# Shaping a minibinder for a DUF2116 Zn-ribbon protein

Our target is a DUF2116 family Zn-ribbon domain-containing protein from Crocinitomicaceae, or possibly one domain of it.

Here is its sequence: MKAVICENCKEEFKGRSNKKFCSSSCKNQFHNQRNKEKNALFTALNRQLQRNYSVLNQTFDIYRSSPVKLEILEKQGFSTDYHTHNFNAPDGSRYVMIYDLGYKHAFDNQVQIVQMEVELN

And here is our starting binder, 92 residues long: GEEVAELLKELLEEVIEEAKEFVKGDPELRKELERLLEELEEEAYYDPDDESLIRQLMRIGRFLRRNGAPEELVRKFIERFDEFVEELIKLN

Predicted starting complex, target first:
């Protein structure tokens, strides 16, 4: 038996060299904290995706097929860094999709918002 | 403050008056539009920020669409709103 540092509480304990935790409680706390950290990252990314979808939906409700300045979307919290997938239409148009809503770039830093049916596999 | 309120008046007053005419005969819609306009005015006078002003104006635009406003009125709203956002950003 040798001195080992618990990965959760950082306290020294006696154990086999391959033990990582001084107790089941510390093991559970460690894994719960790591899951909380992963969930926080996942939550932040999902919130931005949901925000982007909401912004597209609300703007599409007004503008429909009319071009909208990207700046108007961005002022509402839209970020072009977050999307679900891309779609390249046969006519050469490139759409950036967020679930069933998306946009393509147009002139003068504008976008045209579209709604498409999404096939789930 | 008053700079944003003046900009709203210059660019959006006519469209707002047309929206008021659109809802004139419907008390429920009149009340809803009046509430939206009060919220917009409060935002314009009390520590306005671009996101909040844009959000309040977009609520008015959605109100018009969802209640069947003439396409001419919605198009005019879009034109004036686009101009307002452009000018609002210049104020910073």
């Amino acid at each position: 038996m040798k001195a080992v540092i618990c990965e959760n509480c950082k306290e020294e304990f006696k154990g086999r060299s391959n033990k990582k935790f001084c107790s089941s409680s510390c093991k559970n706390q460690f894994h719960n904290q790591r899951n909380k950290e992963k969930n926080a990252l996942f939550t932040a990314l999902n919130r931005q995706l949901q925000r982007n979808y909401s912004v597209l939906n609300q703007t599409f409700d007004i503008y429909r097929s009319s071009p909208v300045k990207l700046e108007i979307l961005e002022k509402q919290g839209f970020s072009t860094d977050y999307h679900t997938h891309n779609f390249n239409a046969p006519d050469g148009s490139r759409y950036v999709m967020i679930y069933d809503l998306g946009y393509k770039h147009a002139f003068d830093n504008q976008v045209q918002i579209v709604q498409m049916e999404v096939e789930l596999n | 403050g008053e700079e944003v309120a003046e900009l709203l008046k210059e660019l959006l007053e006519e469209v707002i008056e047309e929206a008021k005419e659109f809802v004139k005969g419907d008390p429920e819609l009149r009340k809803e539009l009046e509430r939206l306009l009060e919220e917009l005015e409060e935002e314009a006078y009390y520590d306005p920020d671009d996101e909040s002003l844009i959000r309040q104006l977009m609520r008015i635009g959605r109100f018009l669409r969802r209640n069947g406003a003439p396409e001419e009125l919605v198009r005019k709203f879009i034109e004036r709103f686009d101009e307002f956002v452009e000018e609002l950003i210049k104020l910073n």

The target's site is largely helical, with a stretch from Q58 to Y63 and another from E71 to Q76, plus R64 in a loop and K69 on a strand. The binder faces it with helices 3 and 4.

Every structure and binding effect you will meet is computed, not measured. Each round mutates the best design so far, which we call the parent sequence.

## Round 1: D50→K/R65→W

Benchmarked against the parent sequence, D50→K/R65→W ranks far lower for predicted binding. In the parent, the binder's D50 forms a salt bridge with target K75, and its R65 hydrogen-bonds to the backbone of target I62. The variant cannot be placed reliably. Lysine could repel K75, and tryptophan may not fit, but we cannot separate these effects.

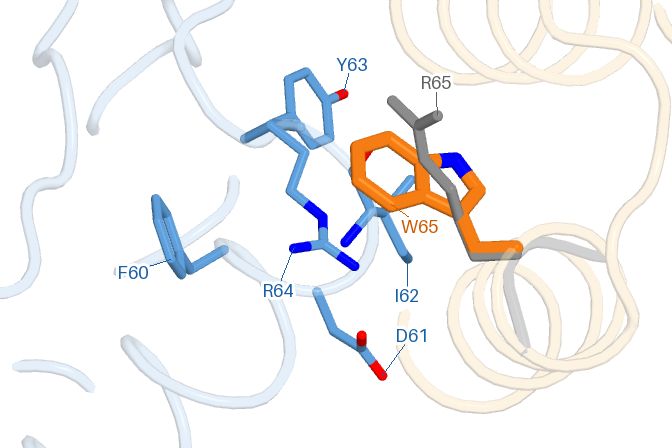
R65→W, laid onto the parent's pose near target D61 to R64, with the old side chain gray, the new one orange and target residues blue. Throughout, dashed lines are the polar contacts of just the one model drawn; only those that persist from model to model count as bonds in the text.

## Round 2: E17→A/N92→Q

With E17→A/N92→Q, predicted binding appears enhanced. Binder position 17, in helix 1, makes no lasting target contact either way. At the binder's tip, the longer Q92 now grazes target K75, which hardly explains the gain. We carry both mutations forward.

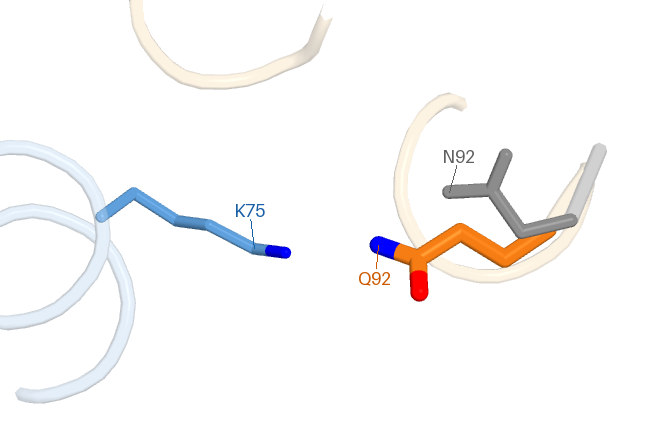
N92→Q beside target K75.

## Round 3: M58→R/V74→A

Applied to the parent sequence, M58→R/V74→A strongly disfavors modelled binding. The binder's M58 nestles among target Q58, T59, I62 and Q76, while its V74 brushes I62. No dependable complex emerges. A charge in methionine's snug position is a plausible cause, though shrinking V74 may also matter.

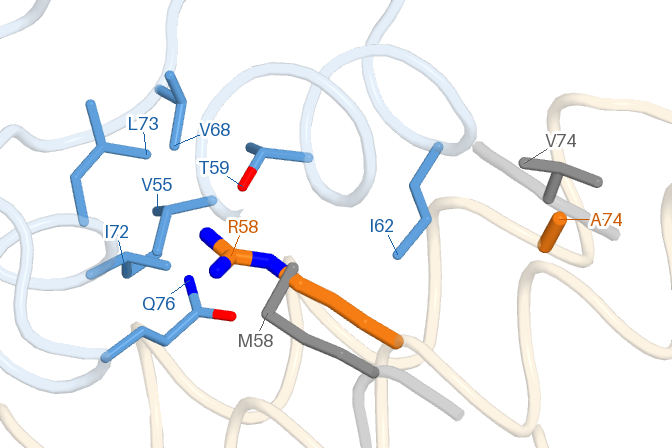
M58→R/V74→A, laid onto the parent's pose, with target T59, I62, I72 and Q76 among the residues drawn.

## Round 4: D50→W/V85→M

The computed binding call for D50→W/V85→M is a loss. The binder's W50 still lies against target K75 but cannot form the salt bridge. Its M85 meets target I72 as valine did, and its I89 loses K75. The missing charge pair probably contributes.

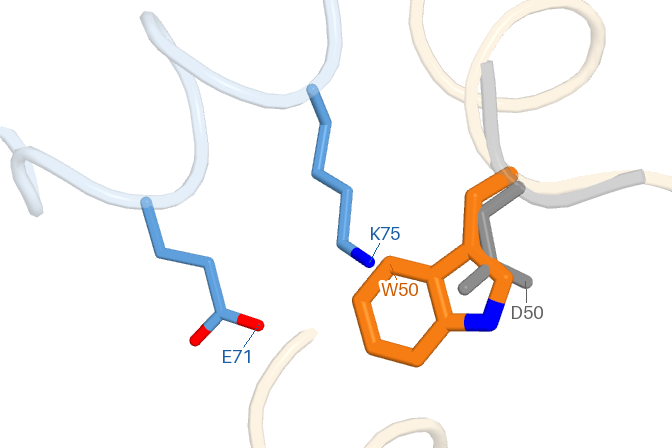
D50→W near target E71 and K75.

## Round 5: E51→K/R65→K

If we make E51→K/R65→K, the binder is expected to bind worse. Binder position 51 trades a salt bridge with target R51 for contact with target K75. The binder's K65 only skims target D61, giving up arginine's hold on I62, and its F81 leaves target Y63. Keeping the positive charge at 65 does not keep the contacts.

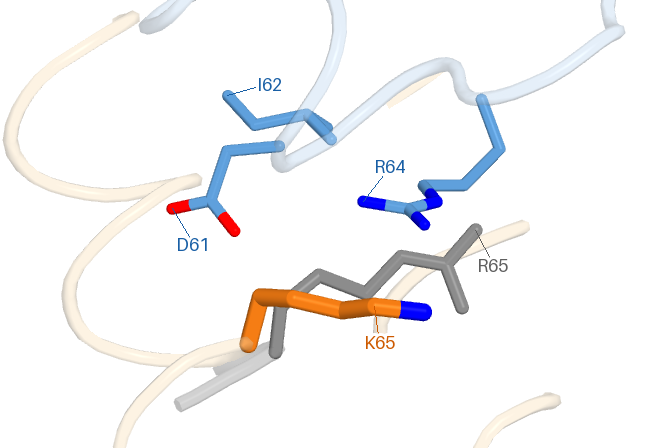
R65→K near target D61, I62 and R64.

## Round 6: D50→E/I89→G

By prediction, D50→E/I89→G leaves the binder holding on about as tightly. The binder's E50 preserves the salt bridge with target K75, while G89 gives up isoleucine's contacts with target E71 and K75. Either acid seems to serve at 50, and I89 may be dispensable, unless the effects cancel. We keep the parent sequence.

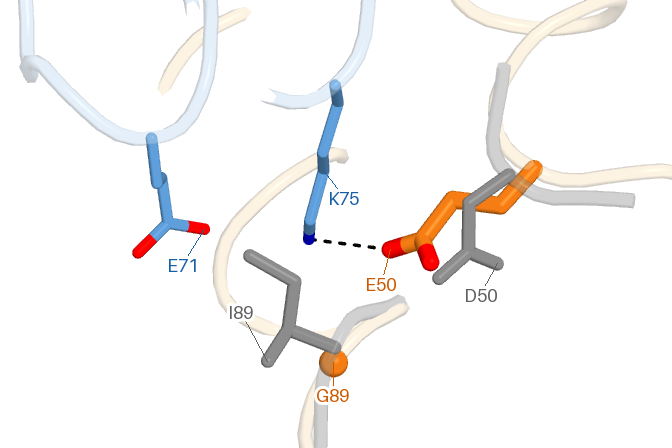
D50→E/I89→G near target E71 and K75.

## Round 7: E42→K/E86→L

Against the parent sequence, E42→K/E86→L ranks higher for predicted binding. Binder position 42, in helix 2, stays off the target. In helix 4, L86 exchanges glutamate's salt bridge with target K69 for packing against K69, E71 and I72. Nearby, the binder's D82 gains target I72 and V85 gains K75, although its I54 loses K75 and F81 loses I72.

Why might leucine suit a charged neighborhood? Lysine and glutamate have greasy stems, which it can cover along with I72. That is the likelier explanation, though K42 is not tested alone. Both mutations go forward.

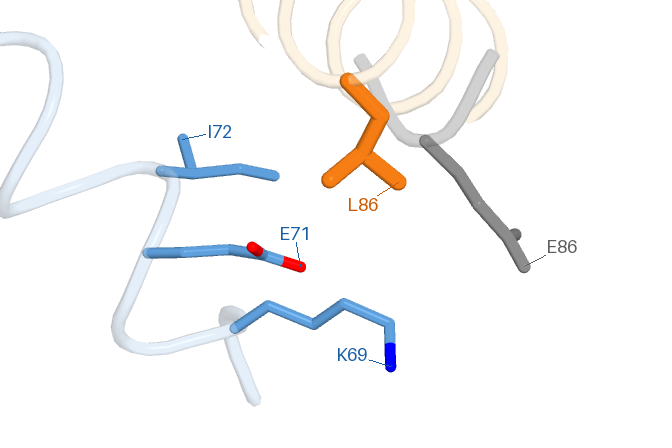
E86→L beside target K69, E71 and I72.

## Round 8: R62→N/R65→W

In the presence of R62→N/R65→W, modelled binding appears greatly diminished. The binder's R62 spans target Q58, D61 and I62, and its R65 grips the I62 backbone. With both replaced, the pose becomes uncertain. Asparagine may lack the reach, but tryptophan at 65 also featured in round 1's collapse.

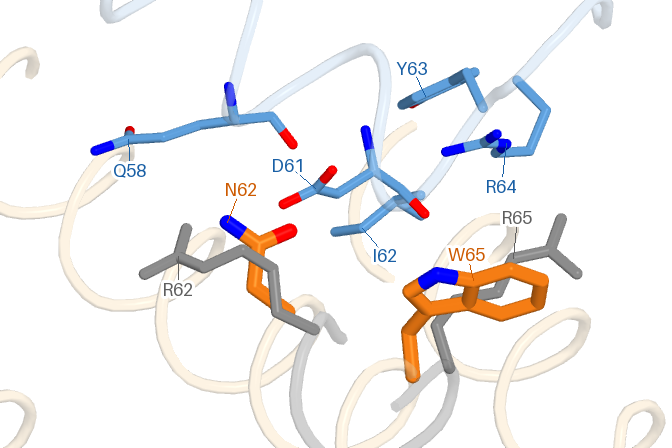
R62→N/R65→W near target Q58 and D61 to R64.

## Round 9: E51→V/I78→D

E51→V/I78→D weighs heavily against predicted binding. The binder's E51 by now only skirts target K75, Q76 and G77, whereas its I78 rests on target I62 and Y63. The variant finds no trustworthy placement. I suspect the aspartate, because burying a short, charged side chain against hydrophobic ones is costly.

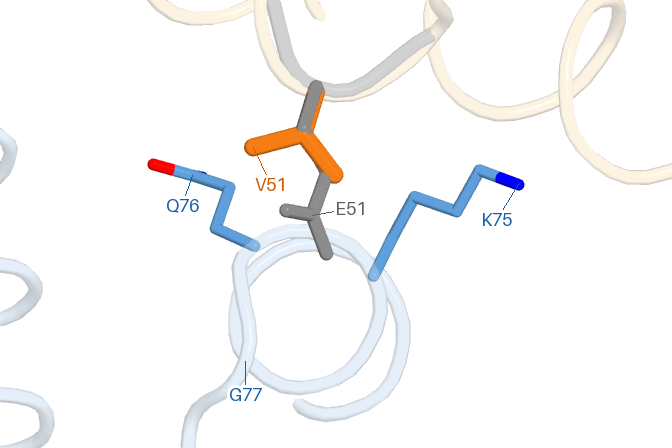
E51→V, laid onto the parent's pose beside target K75, Q76 and G77.

## Round 10: E18→L/E51→N

For E18→L/E51→N, the computed call is a gain in binding. Binder position 18 remains off the interface, and N51 touches target K75 and Q76 lightly, much as glutamate did. The binder's I54 regains target K75, while its R62 slips off target Q58. These shifts offer no clear explanation. This becomes our parent sequence.

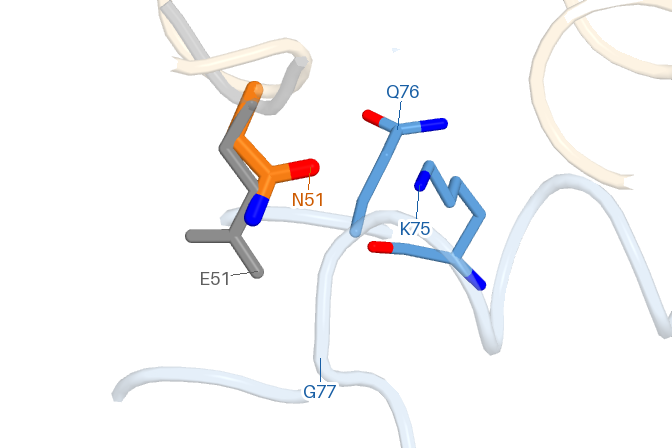
E51→N beside target K75, Q76 and G77.

## Round 11: R65→F/Q92→D

Make R65→F/Q92→D, and the binder is predicted to bind far worse. The binder's F65 leans on target D61 and R64, but its ring cannot donate arginine's hydrogen bond to I62. Its D92 gains a salt bridge with target K75. Even with that bridge, and with the like charge beside R64 removed, the pair loses, which hints at the value of R65.

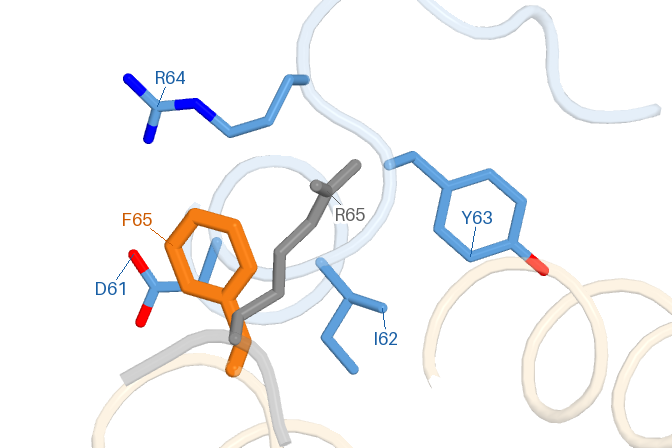
R65→F near target D61 to R64.

## Round 12: R55→K/R59→Q

R55→K/R59→Q probably leaves modelled binding about as tight. Neither binder arginine, both in helix 3, holds the target consistently, and their replacements just reach target Q58. The binder's R62 picks up a salt bridge with target D61, without evident benefit. The parent sequence stays.

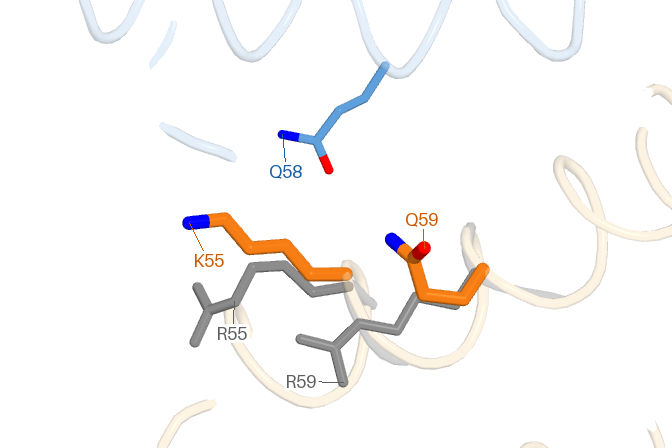
R55→K/R59→Q near target Q58.

## Round 13: E14→D/S52→G

Benchmarked against the parent sequence, E14→D/S52→G ranks about equally for predicted binding. Neither binder position engages the target, before or after. Elsewhere, the binder's Q92 gains a hydrogen bond to target K75 as its I54 loses that lysine, perhaps an even trade. We keep neither mutation.

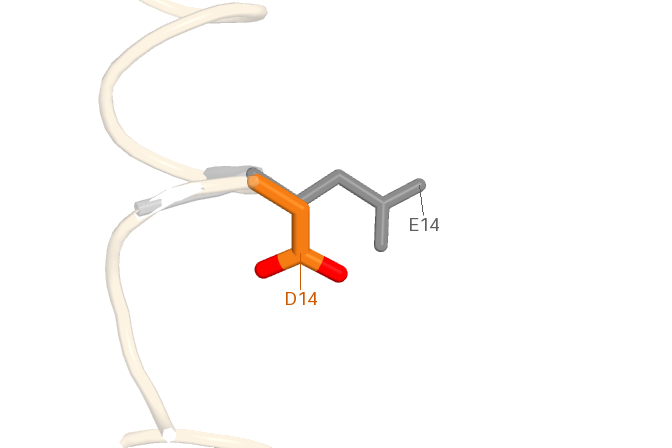
E14→D, with no target residue close enough to draw.

## Round 14: N51→Q/I78→M

With N51→Q/I78→M, computed binding appears essentially unaffected. The binder's longer Q51 hydrogen-bonds to target R51 and the K75 backbone and lies against Q76. Its M78 covers target I62 and Y63 as isoleucine did, so methionine seems an acceptable stand-in. The binder's Q92 again gains a hydrogen bond to K75 as I54 lets go. The extra bonds bring no net advantage, and the parent sequence stays.

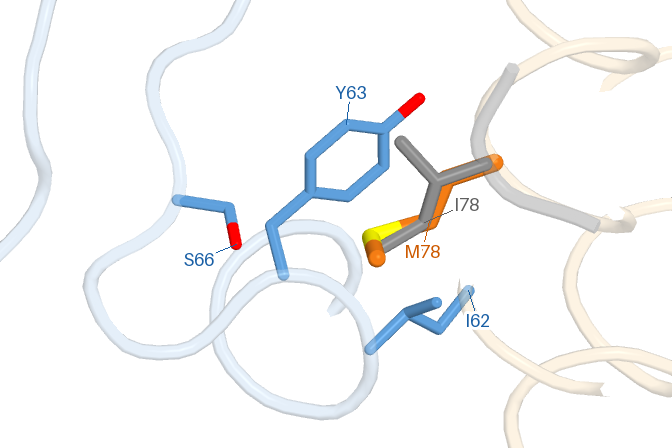
I78→M beside target I62, Y63 and S66.

## Round 15: F81→L/Q92→V

Applied to the parent sequence, F81→L/Q92→V sharply disfavors predicted binding. The binder's L81 still meets target Y63, and V92 loses glutamine's slight touch on target K75. Helix 3 rearranges its contacts: binder N51 gains target K75, M58 moves from Q58 to Q76, R62 gains Q58, and R66 loses its salt bridge with D61. Binder F77 also leaves target I62. Perhaps the aromatic ring at 81 helps seat both helices.

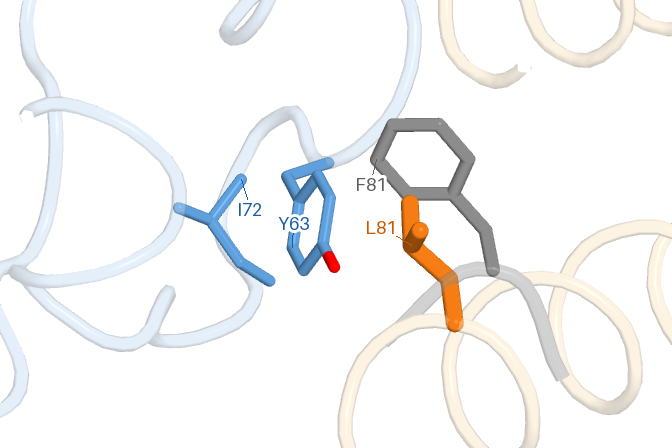
F81→L near target Y63 and I72.

## Round 16: R65→Q/D82→S

The predicted binding call for R65→Q/D82→S is a loss. The binder's Q65 retains the hydrogen bond and packing with target I62. Its S82 still hydrogen-bonds to target Y63 but no longer presses against Y63 or I72. So these hydrogen bonds are not enough. The cost may lie in the lost packing, in arginine's charge, or in both.

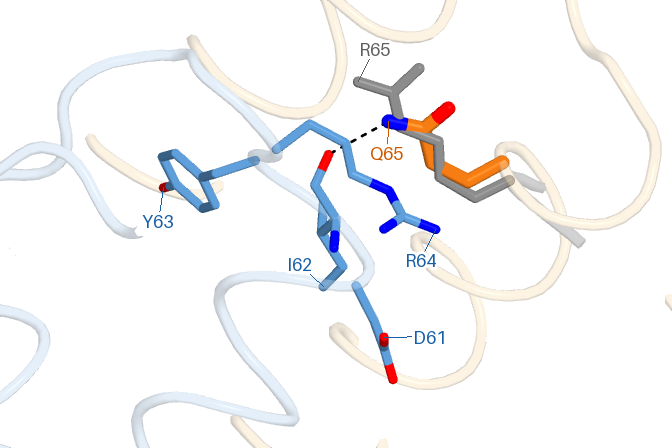
R65→Q near target D61 to R64.

## Round 17: G61→S/I78→V

If G61→S/I78→V is made, the binder is expected to bind much worse. The binder's G61 sits just within reach of target I62, and its I78 covers I62 and Y63. The variant yields no convincing complex. Serine may crowd a close approach, while valine may leave a gap.

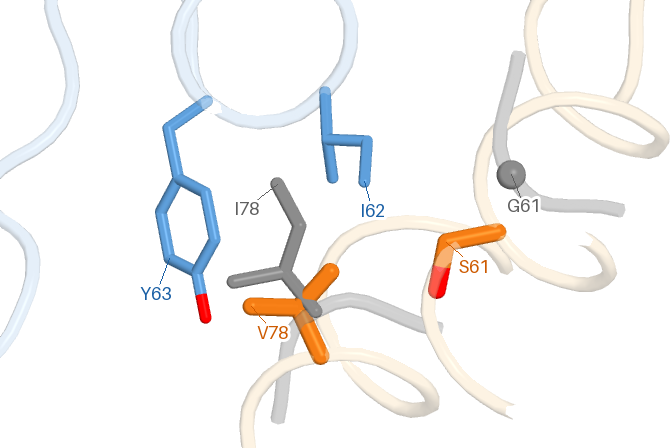
G61→S/I78→V near target I62 and Y63.

## Round 18: R65→K/I78→K

R65→K/I78→K likely leaves the binder attached less tightly, by prediction. The binder's K65 only brushes target D61 and I62, without the backbone hydrogen bond. Its K78 maintains contact with I62 and Y63, presumably through its long stem, but brings a charge to a hydrophobic patch. Binder F81 loses target Y63 and L86 loses K69, while R62 gains Q58 and a salt bridge with D61.

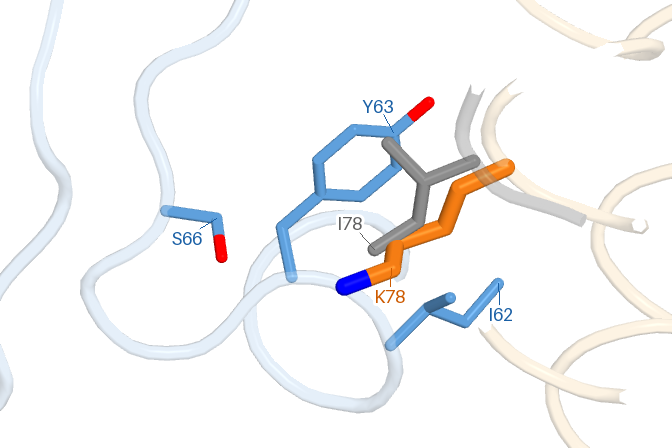
I78→K beside target I62, Y63 and S66.

## The resulting design

Our best design comes from round 10 and carries E17→A/E18→L/E42→K/E51→N/E86→L/N92→Q. Its interface is modelled with confidence, and its predicted binding is far better than the starting design's.

Here is its sequence: GEEVAELLKELLEEVIALAKEFVKGDPELRKELERLLEELEKEAYYDPDDNSLIRQLMRIGRFLRRNGAPEELVRKFIERFDEFVLELIKLQ

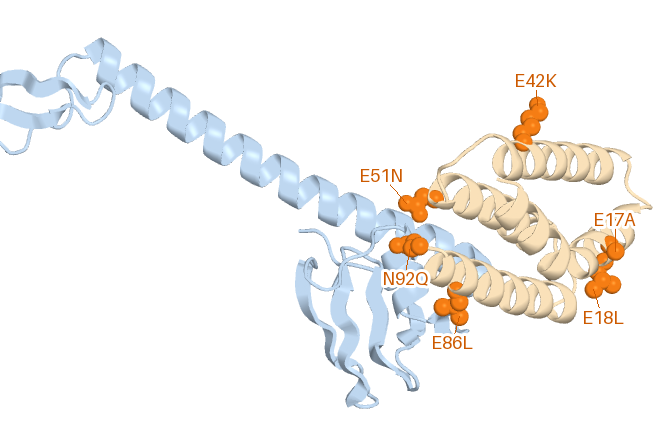
The whole final complex, with the target pale blue, the binder pale orange and the side chains that differ from the start as orange spheres.

## What this target wants

Remember that mutations come in pairs here, so preferences at single positions are inferences.

The predictions favor hydrophobic cover over target I62 and Y63, supplied by the binder's M58, F77, I78 and F81. Methionine appears acceptable at 78, while variants with aspartate, lysine or valine there fare worse. Around target I72, they favor the binder's V85 and L86, with D82 both packing and hydrogen-bonding to Y63.

At the edges, they favor an acid at binder position 50 for target K75, with binder I54 alongside, and arginines at binder positions 62, 65 and 66 around target D61 and I62. Every variant replacing R65 ranks lower, even though this arginine sits near target R64. Binder position 51 accommodates a neutral amide, and I89 seems less essential.

The predictions argue against putting charges into the hydrophobic center, placing an aromatic ring at binder position 65, shrinking F81 or enlarging G61. And they give us little reason to add a hydrogen bond or salt bridge at the rim for its own sake.